User: An exposed phenylalanine sits among acidic side chains on this target, a SiaC family regulatory phosphoprotein domain-containing protein from Flammeovirga. How does the starting minibinder meet that surface?

Target: MENLSINATSQNKQIPQIFLNADNGKGEITGASFHENAFYLYREVTNWINEYLEENNAFSLTFGVNYFNTPSSKGIFDILTTLKEWTHENKIISIKWYVFENDDDLYEDIETMAEDVELNISIIMSDKKHQIAS

Starting binder: MSIEEAEIKLRRSGFKVFMLLEFIGAGSEEIYDAIDEAENDPEALIELLREILKMLLKREKKLGNEKAVRRVRKAIKKLEKYAKIYRKLKAEQ

In silico complex, binder last:
């Protein structure tokens, strides 16, 4: 299967950078996510993950998203729910989320979401200058 | 705090309400579409989220769902904090 690559452009800064690598089972979603049609963007991610995990035993996903709208919230929640369902198939799922160092509210919201979905999310508090999606 | 930062914090209240609705099984496409439509109108968003949270508070108190009630009260506190900040900043423009 092919990699999924979706790039933010200067003309559309409302979508994040997305790269899902079929060669090593690692994905990253970084940047601001404000597009009104963001739910469909994240559905493409979910479809890719489902195809990948039908043939593979592990997937790692890194989030570097700190500003996002409600369609993005719905899309991200669906990604996590999908990944949780794969843990019932004995797949190994690893999730990291980079959060701006002073954003305790987002930290708490991600903890709440992780608890609700019953997935472990490694939350990494980072200086804005050093925030990098791996 | 800038007015743009206050708007971001108000959108975070939308995320909290989304998670609450999913947690208690009260979400619907109609409710989520309403939040999406209000997201770029801060006053509309504040009023919509207040209405949803007040309804959820009454509902979850009636059901005795103490964890949900605590989450609703926290979300109300955050919404009212940033609603006050937003309105103050807007009035100063």
């Amino acid at each position: 299967m092919e990699n999924l690559s979706i790039n933010a452009t200067s003309q559309n800064k409302q979508i994040p950078q997305i790269f899902l690598n079929a060669d090593n089972g690692k994905g990253e979603i970084t940047g601001a996510s404000f597009h009104e049609n963001a739910f469909y963007l994240y559905r493409e991610v979910t479809n890719w993950i489902n195809e990948y995990l039908e043939e593979n035993n592990a997937f790692s996903l890194t989030f570097g998203v700190n500003y996002f709208n409600t369609p993005s919230s719905k899309g991200i929640f669906d990604i996590l729910t999908t990944l949780k369902e794969w843990t019932h198939e004995n797949k190994i799922i690893s999730i990291k989320w980079y959060v701006f160092e002073n954003d305790d509210d987002l930290y708490e919201d991600i903890e709440t979401m992780a608890e609700d979905v019953e997935l472990n999310i490694s939350i990494i508090m980072s200086d804005k200058k050093h925030q990098i999606a791996s | 705090m800038s007015i743009e930062e206050a708007e971001i914090k108000l959108r975070r209240s939308g995320f909290k309400v989304f998670m609450l609705l999913e947690f208690i099984g009260a979400g619907s496409e109609e409710i989520y579409d309403a939040i999406d439509e209000a997201e770029n109108d801060p006053e509309a968003l504040i009023e919509l989220l207040r209405e949803i949270l007040k309804m959820l508070l009454k509902r979850e108190k009636k059901l005795g769902n103490e964890k949900a009630v605590r989450r609703v009260r926290k979300a109300i506190k955050k919404l009212e904090k940033y609603a006050k900040i937003y309105r103050k900043l807007k009035a100063e423009q």

Model: Binder helix 1 lies against that phenylalanine, target F77, and nearby F68 and M113. Helix 2 meets target T70 and P71, while helix 4 faces a row of acidic residues. All structures and binding effects here are computed from modelled interfaces, not measured.

User: Would E39R in the binder be a gain or a loss for binding?

Model: A predicted loss. On helix 2, E39 touches target N69 and hydrogen-bonds to the backbone and side chain of T70. Arginine trades these for a salt bridge with target E36, apparently a poor exchange.

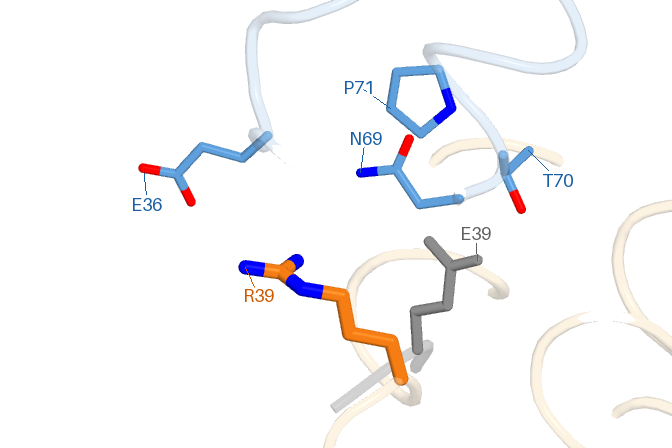
E39R near target E36, N69 and T70, with the old side chain gray, the new one orange and target residues blue. The close-ups each come from a single predicted structure, whose polar contacts are dashed; the discussion ignores those that don't recur across predictions.

User: What's F18N likely to do to binding?

Model: Likely diminish it sharply. The helix 1 ring rests against target S73, K74 and F77. With asparagine, no reliable binding arrangement emerges, so its contacts can't be read.

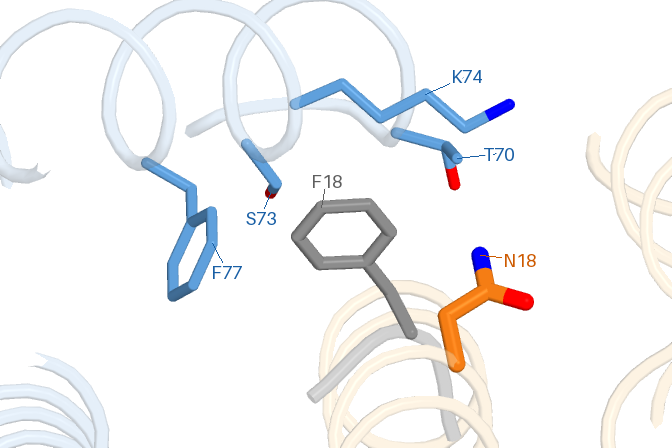
F18N near target S73, K74 and F77.

User: Your verdict on K16F+K74Q: a help, a hindrance, or neither?

Model: A predicted hindrance. On helix 1, phenylalanine still touches target D109 but forfeits lysine's salt bridges to D105 and D109. On helix 4, binder Q74 loses the bridge to target E108. Removing positive charge opposite acids probably hurts, though neither substitution is isolated.

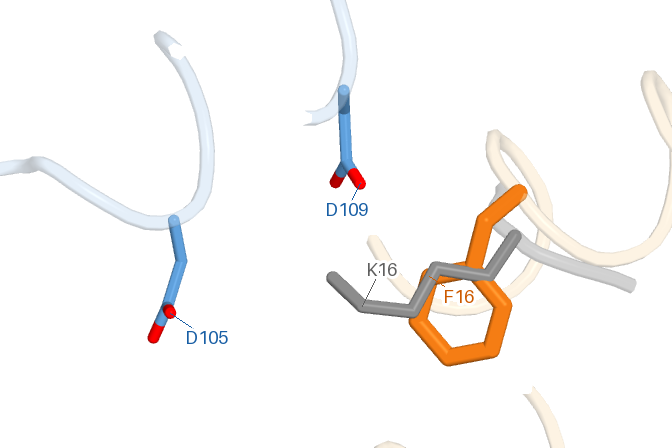
K16F near target D105 and D109.

User: Does R71K+K78Y improve binding, or is it a liability?

Model: It's a major liability in the model. On helix 4, K71 keeps the bridge to target D116, while Y78 replaces a bridge to target D105 with a hydrogen bond and packing. Bridges to target E108 and E115 also vanish, so the cost may be spread along the helix.

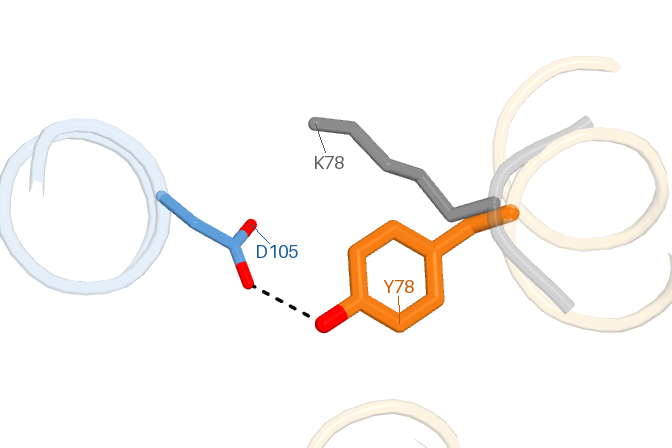
K78Y near target D105.

User: Would I8L+F23L be a gain or a loss?

Model: A computed loss. Both are on helix 1: L8 keeps target Y67 and adds F34, while position 23 only grazes target D116 either way. Binder K67 loses its bridge to target E115, but the contacts offer no clear explanation.

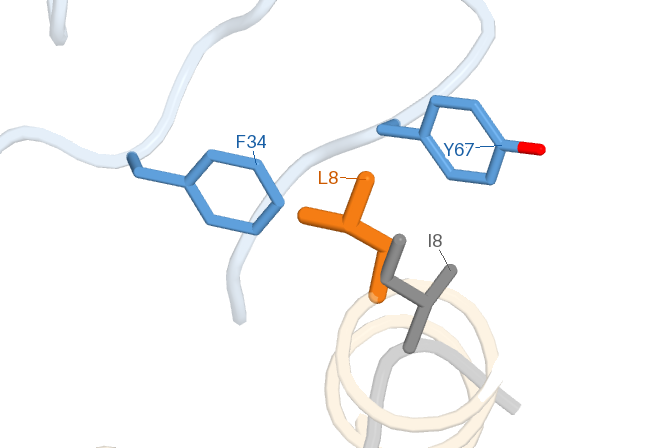
I8L near target F34 and Y67.

User: What's G14S likely to do?

Model: Likely enhance binding, so this candidate becomes the current lead. Glycine makes no lasting target contact, and serine just brushes target T70. Serine may steady helix 1, since glycine leaves a backbone unusually flexible.

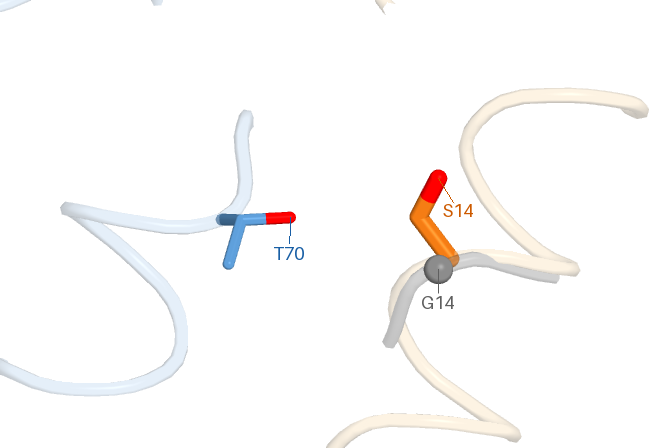
G14S near target T70.

User: Is F15V a help, a hindrance, or neither?

Model: A severe hindrance, the prediction says. From helix 1, F15 spans target F68, S73, D109 and M113. Valine reaches only F68 and S73, probably leaving the space underfilled.

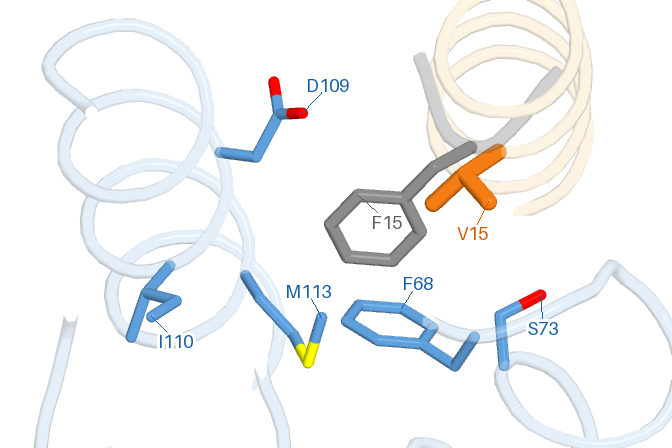
F15V near target F68, S73, D109 and M113.

User: Does F23L alone improve binding, or is it a liability?

Model: Neither; it's predicted to be neutral, so the current lead stays. Both side chains merely skim target D116. That points toward I8L as the earlier pair's problem, though that candidate lacked S14.

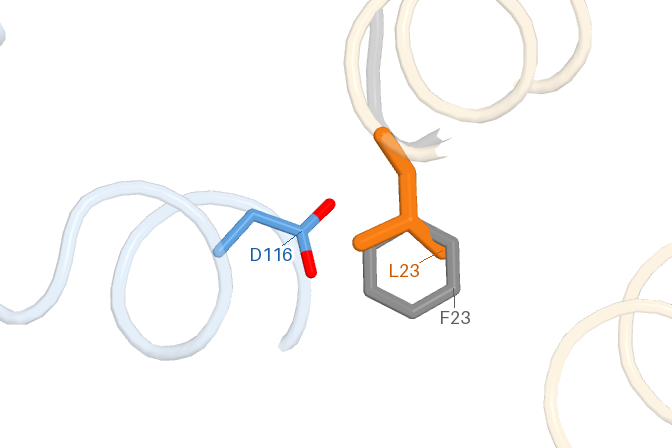
F23L near target D116.

User: Would E22I be a gain or a loss?

Model: A modelled loss. Glutamate and isoleucine both lean on target F77 from helix 1. The contacts don't explain the drop, but a more hydrophobic neighbor for that ring isn't automatically better.

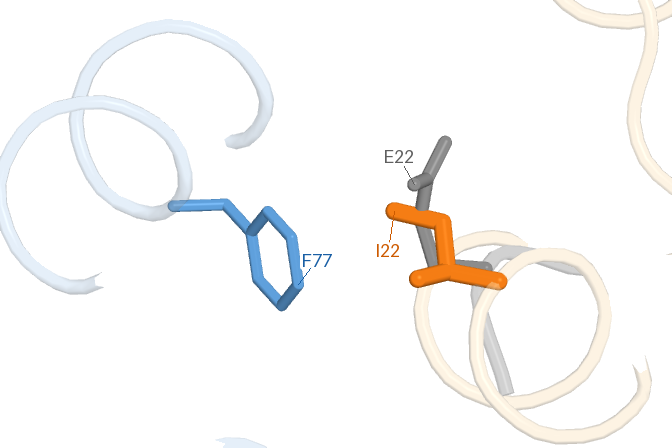
E22I near target F77.

User: What's F18V+R71T likely to do?

Model: Likely weaken binding greatly. V18 keeps target S73 and K74 and adds T70, but no longer reaches F77. T71 loses the bridge to target D116. Either shortened side chain could be responsible.

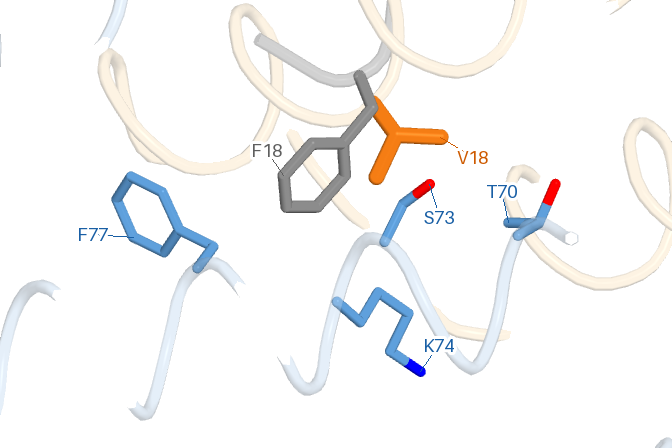
F18V near target T70, S73, K74 and F77.

User: And your verdict on F18N, now with S14 present?

Model: A predicted hindrance. Here asparagine hydrogen-bonds to target T70 and S73 but gives up the ring's contacts with K74 and F77. Polar bonds seem unable to replace that broad packing.

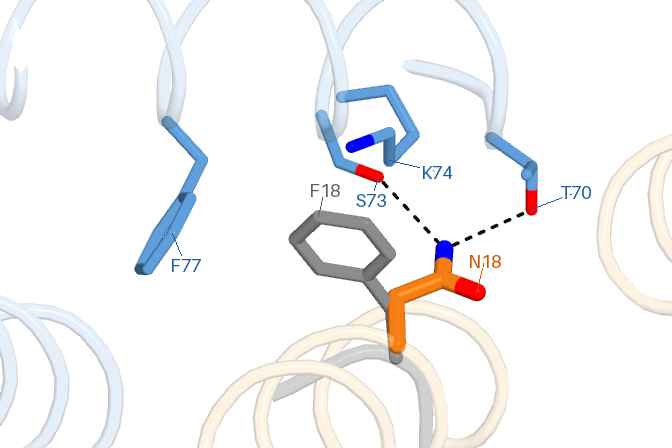
F18N near target T70, S73, K74 and F77.

User: Does K16E improve binding, or is it a liability?

Model: It's a large computed liability. Lysine's bridges to target D105 and D109 give way to a negative charge beside D109, which probably repels it.

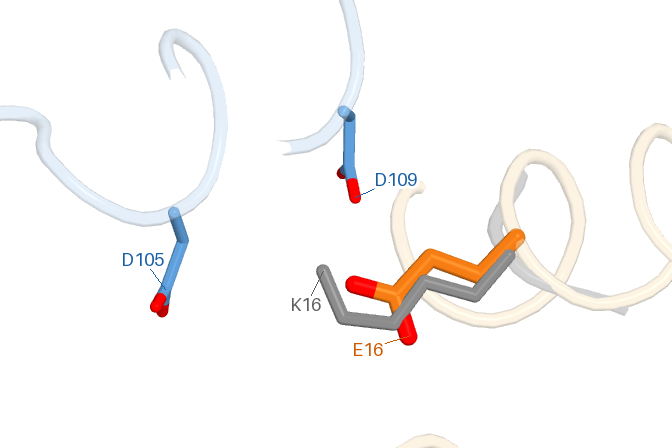
K16E near target D105 and D109.

User: Would F23V+D36L be a gain or a loss?

Model: A heavy predicted loss. V23 sits more firmly against target D116, and on helix 2, L36 touches target P71 as aspartate does. The contacts don't account for this. Leucine does rule out the bridge that D36 makes to target K74 in some models.

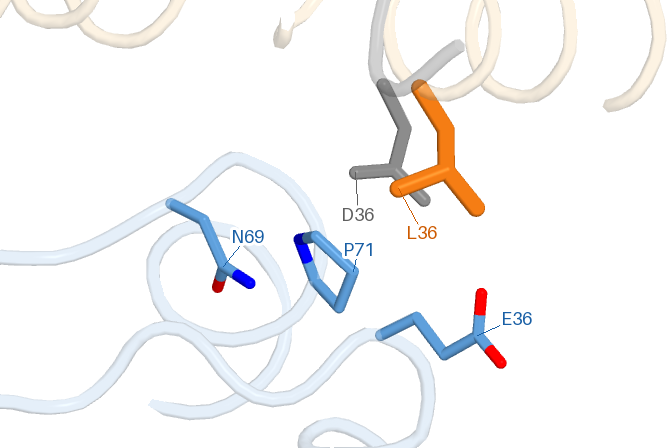
D36L near target E36, N69 and P71.

User: What's M19S+I35F likely to do?

Model: Likely diminish binding substantially. On helix 1, methionine lies against target D109 and M113, whereas serine hardly reaches M113 and D116. On helix 2, F35 keeps isoleucine's contact with target T70, but binder D36 loses target P71. Lost packing and added bulk are both plausible causes.

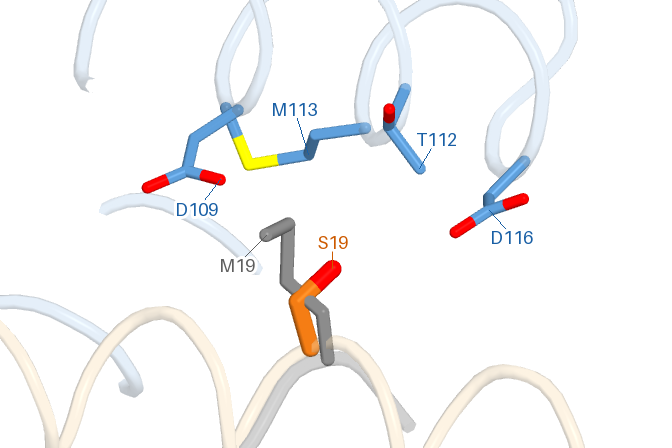
M19S near target D109, M113 and D116.

User: Is R71E a help, a hindrance, or neither?

Model: A serious hindrance in the model. Arginine's bridge to target D116 disappears, and glutamate finds no stable partner. Binder F15 and K16 also lose some contacts, suggesting that the charge reversal unsettles the wider interface.

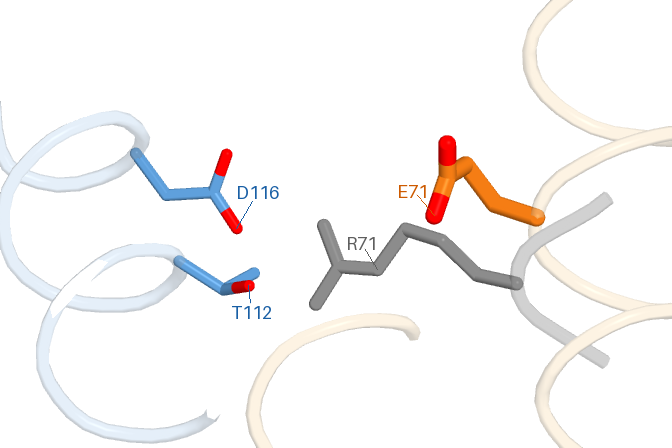
R71E near target T112 and D116.

User: Does F15H improve binding, or is it a liability?

Model: It's a predicted liability, though milder than valine. Histidine keeps phenylalanine's partners and adds a hydrogen bond to target S73. A ring seems to supply the reach, but a polar one probably suits target F68 and M113 less well.

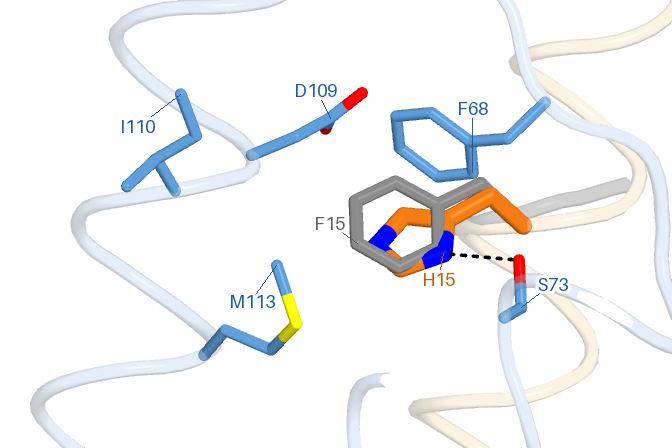
F15H near target F68, S73, D109 and M113.

User: Would K16R+M19L be a gain or a loss?

Model: A predicted gain, and this candidate becomes the current lead. R16 bridges target D109 but releases D105, which binder K9 and Y82 now engage. L19 keeps target M113 and swaps D109 for F77, a more natural partner for a hydrophobic side chain. Binder K78 adds a bridge to target E108. Neither substitution can be credited alone.

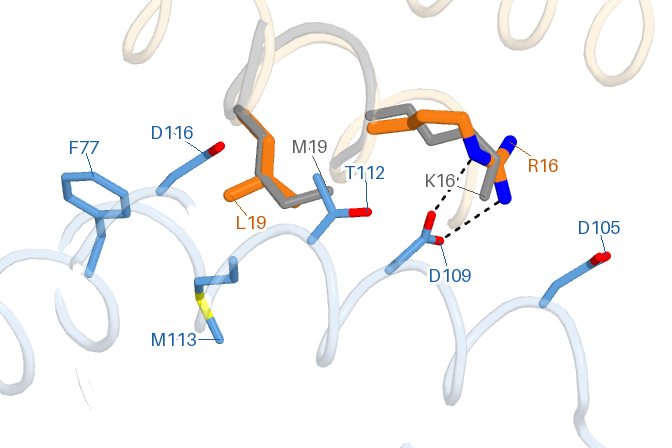
K16R+M19L near target F77, D105, D109 and M113.

User: What's I8Y+E29D likely to do?

Model: Likely nothing much, so neither is kept. Y8 retains target Y67 and adds hydrogen bonds to D103 and the N66 backbone. On helix 2, D29 bridges target K74, where glutamate has no steady partner. Exposed polar contacts may gain little over contact with water.

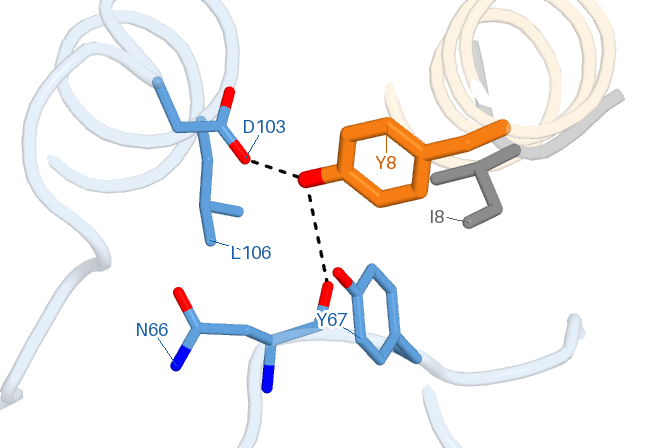
I8Y near target N66, Y67 and D103.

User: Which design comes out best overall?

Model: The one carrying G14S+K16R+M19L. It is predicted to bind far better than the start, with a confidently modelled interface.

Final binder: MSIEEAEIKLRRSSFRVFLLLEFIGAGSEEIYDAIDEAENDPEALIELLREILKMLLKREKKLGNEKAVRRVRKAIKKLEKYAKIYRKLKAEQ

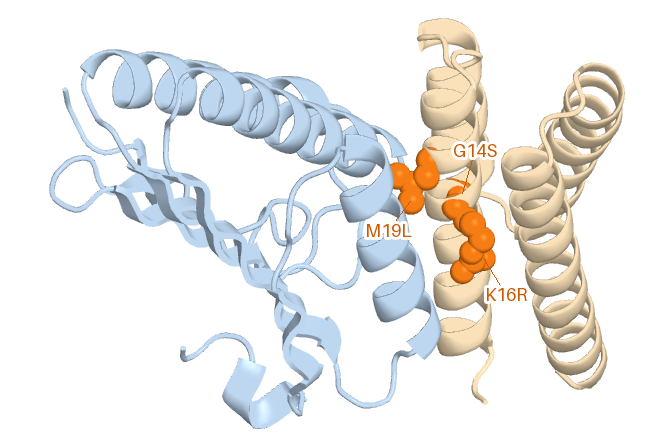
The final complex, with the target pale blue, the binder pale orange and side chains that differ from the start as orange spheres.

User: What does this target want from a binder?

Model: The predictions favor large nonpolar rings on helix 1: binder F15 against target F68 and M113, and binder F18 against target K74 and F77. They also favor serine over glycine at binder position 14, and leucine at 19 together with arginine at 16.

Around that core, they favor positive charge facing the target's acids, with binder R16 at D109 and binder R71 at D116. Binder K74 and K78 likewise meet target E108 and D105, though neither is tested alone. Glutamate is preferred to arginine at binder 39, where it hydrogen-bonds to target T70, and to isoleucine at binder 22. Binder position 23 tolerates leucine.

The modelled results argue against smaller or polar side chains at binder 15 and 18, acids at binder 16 and 71, and assuming that an extra contact means tighter binding.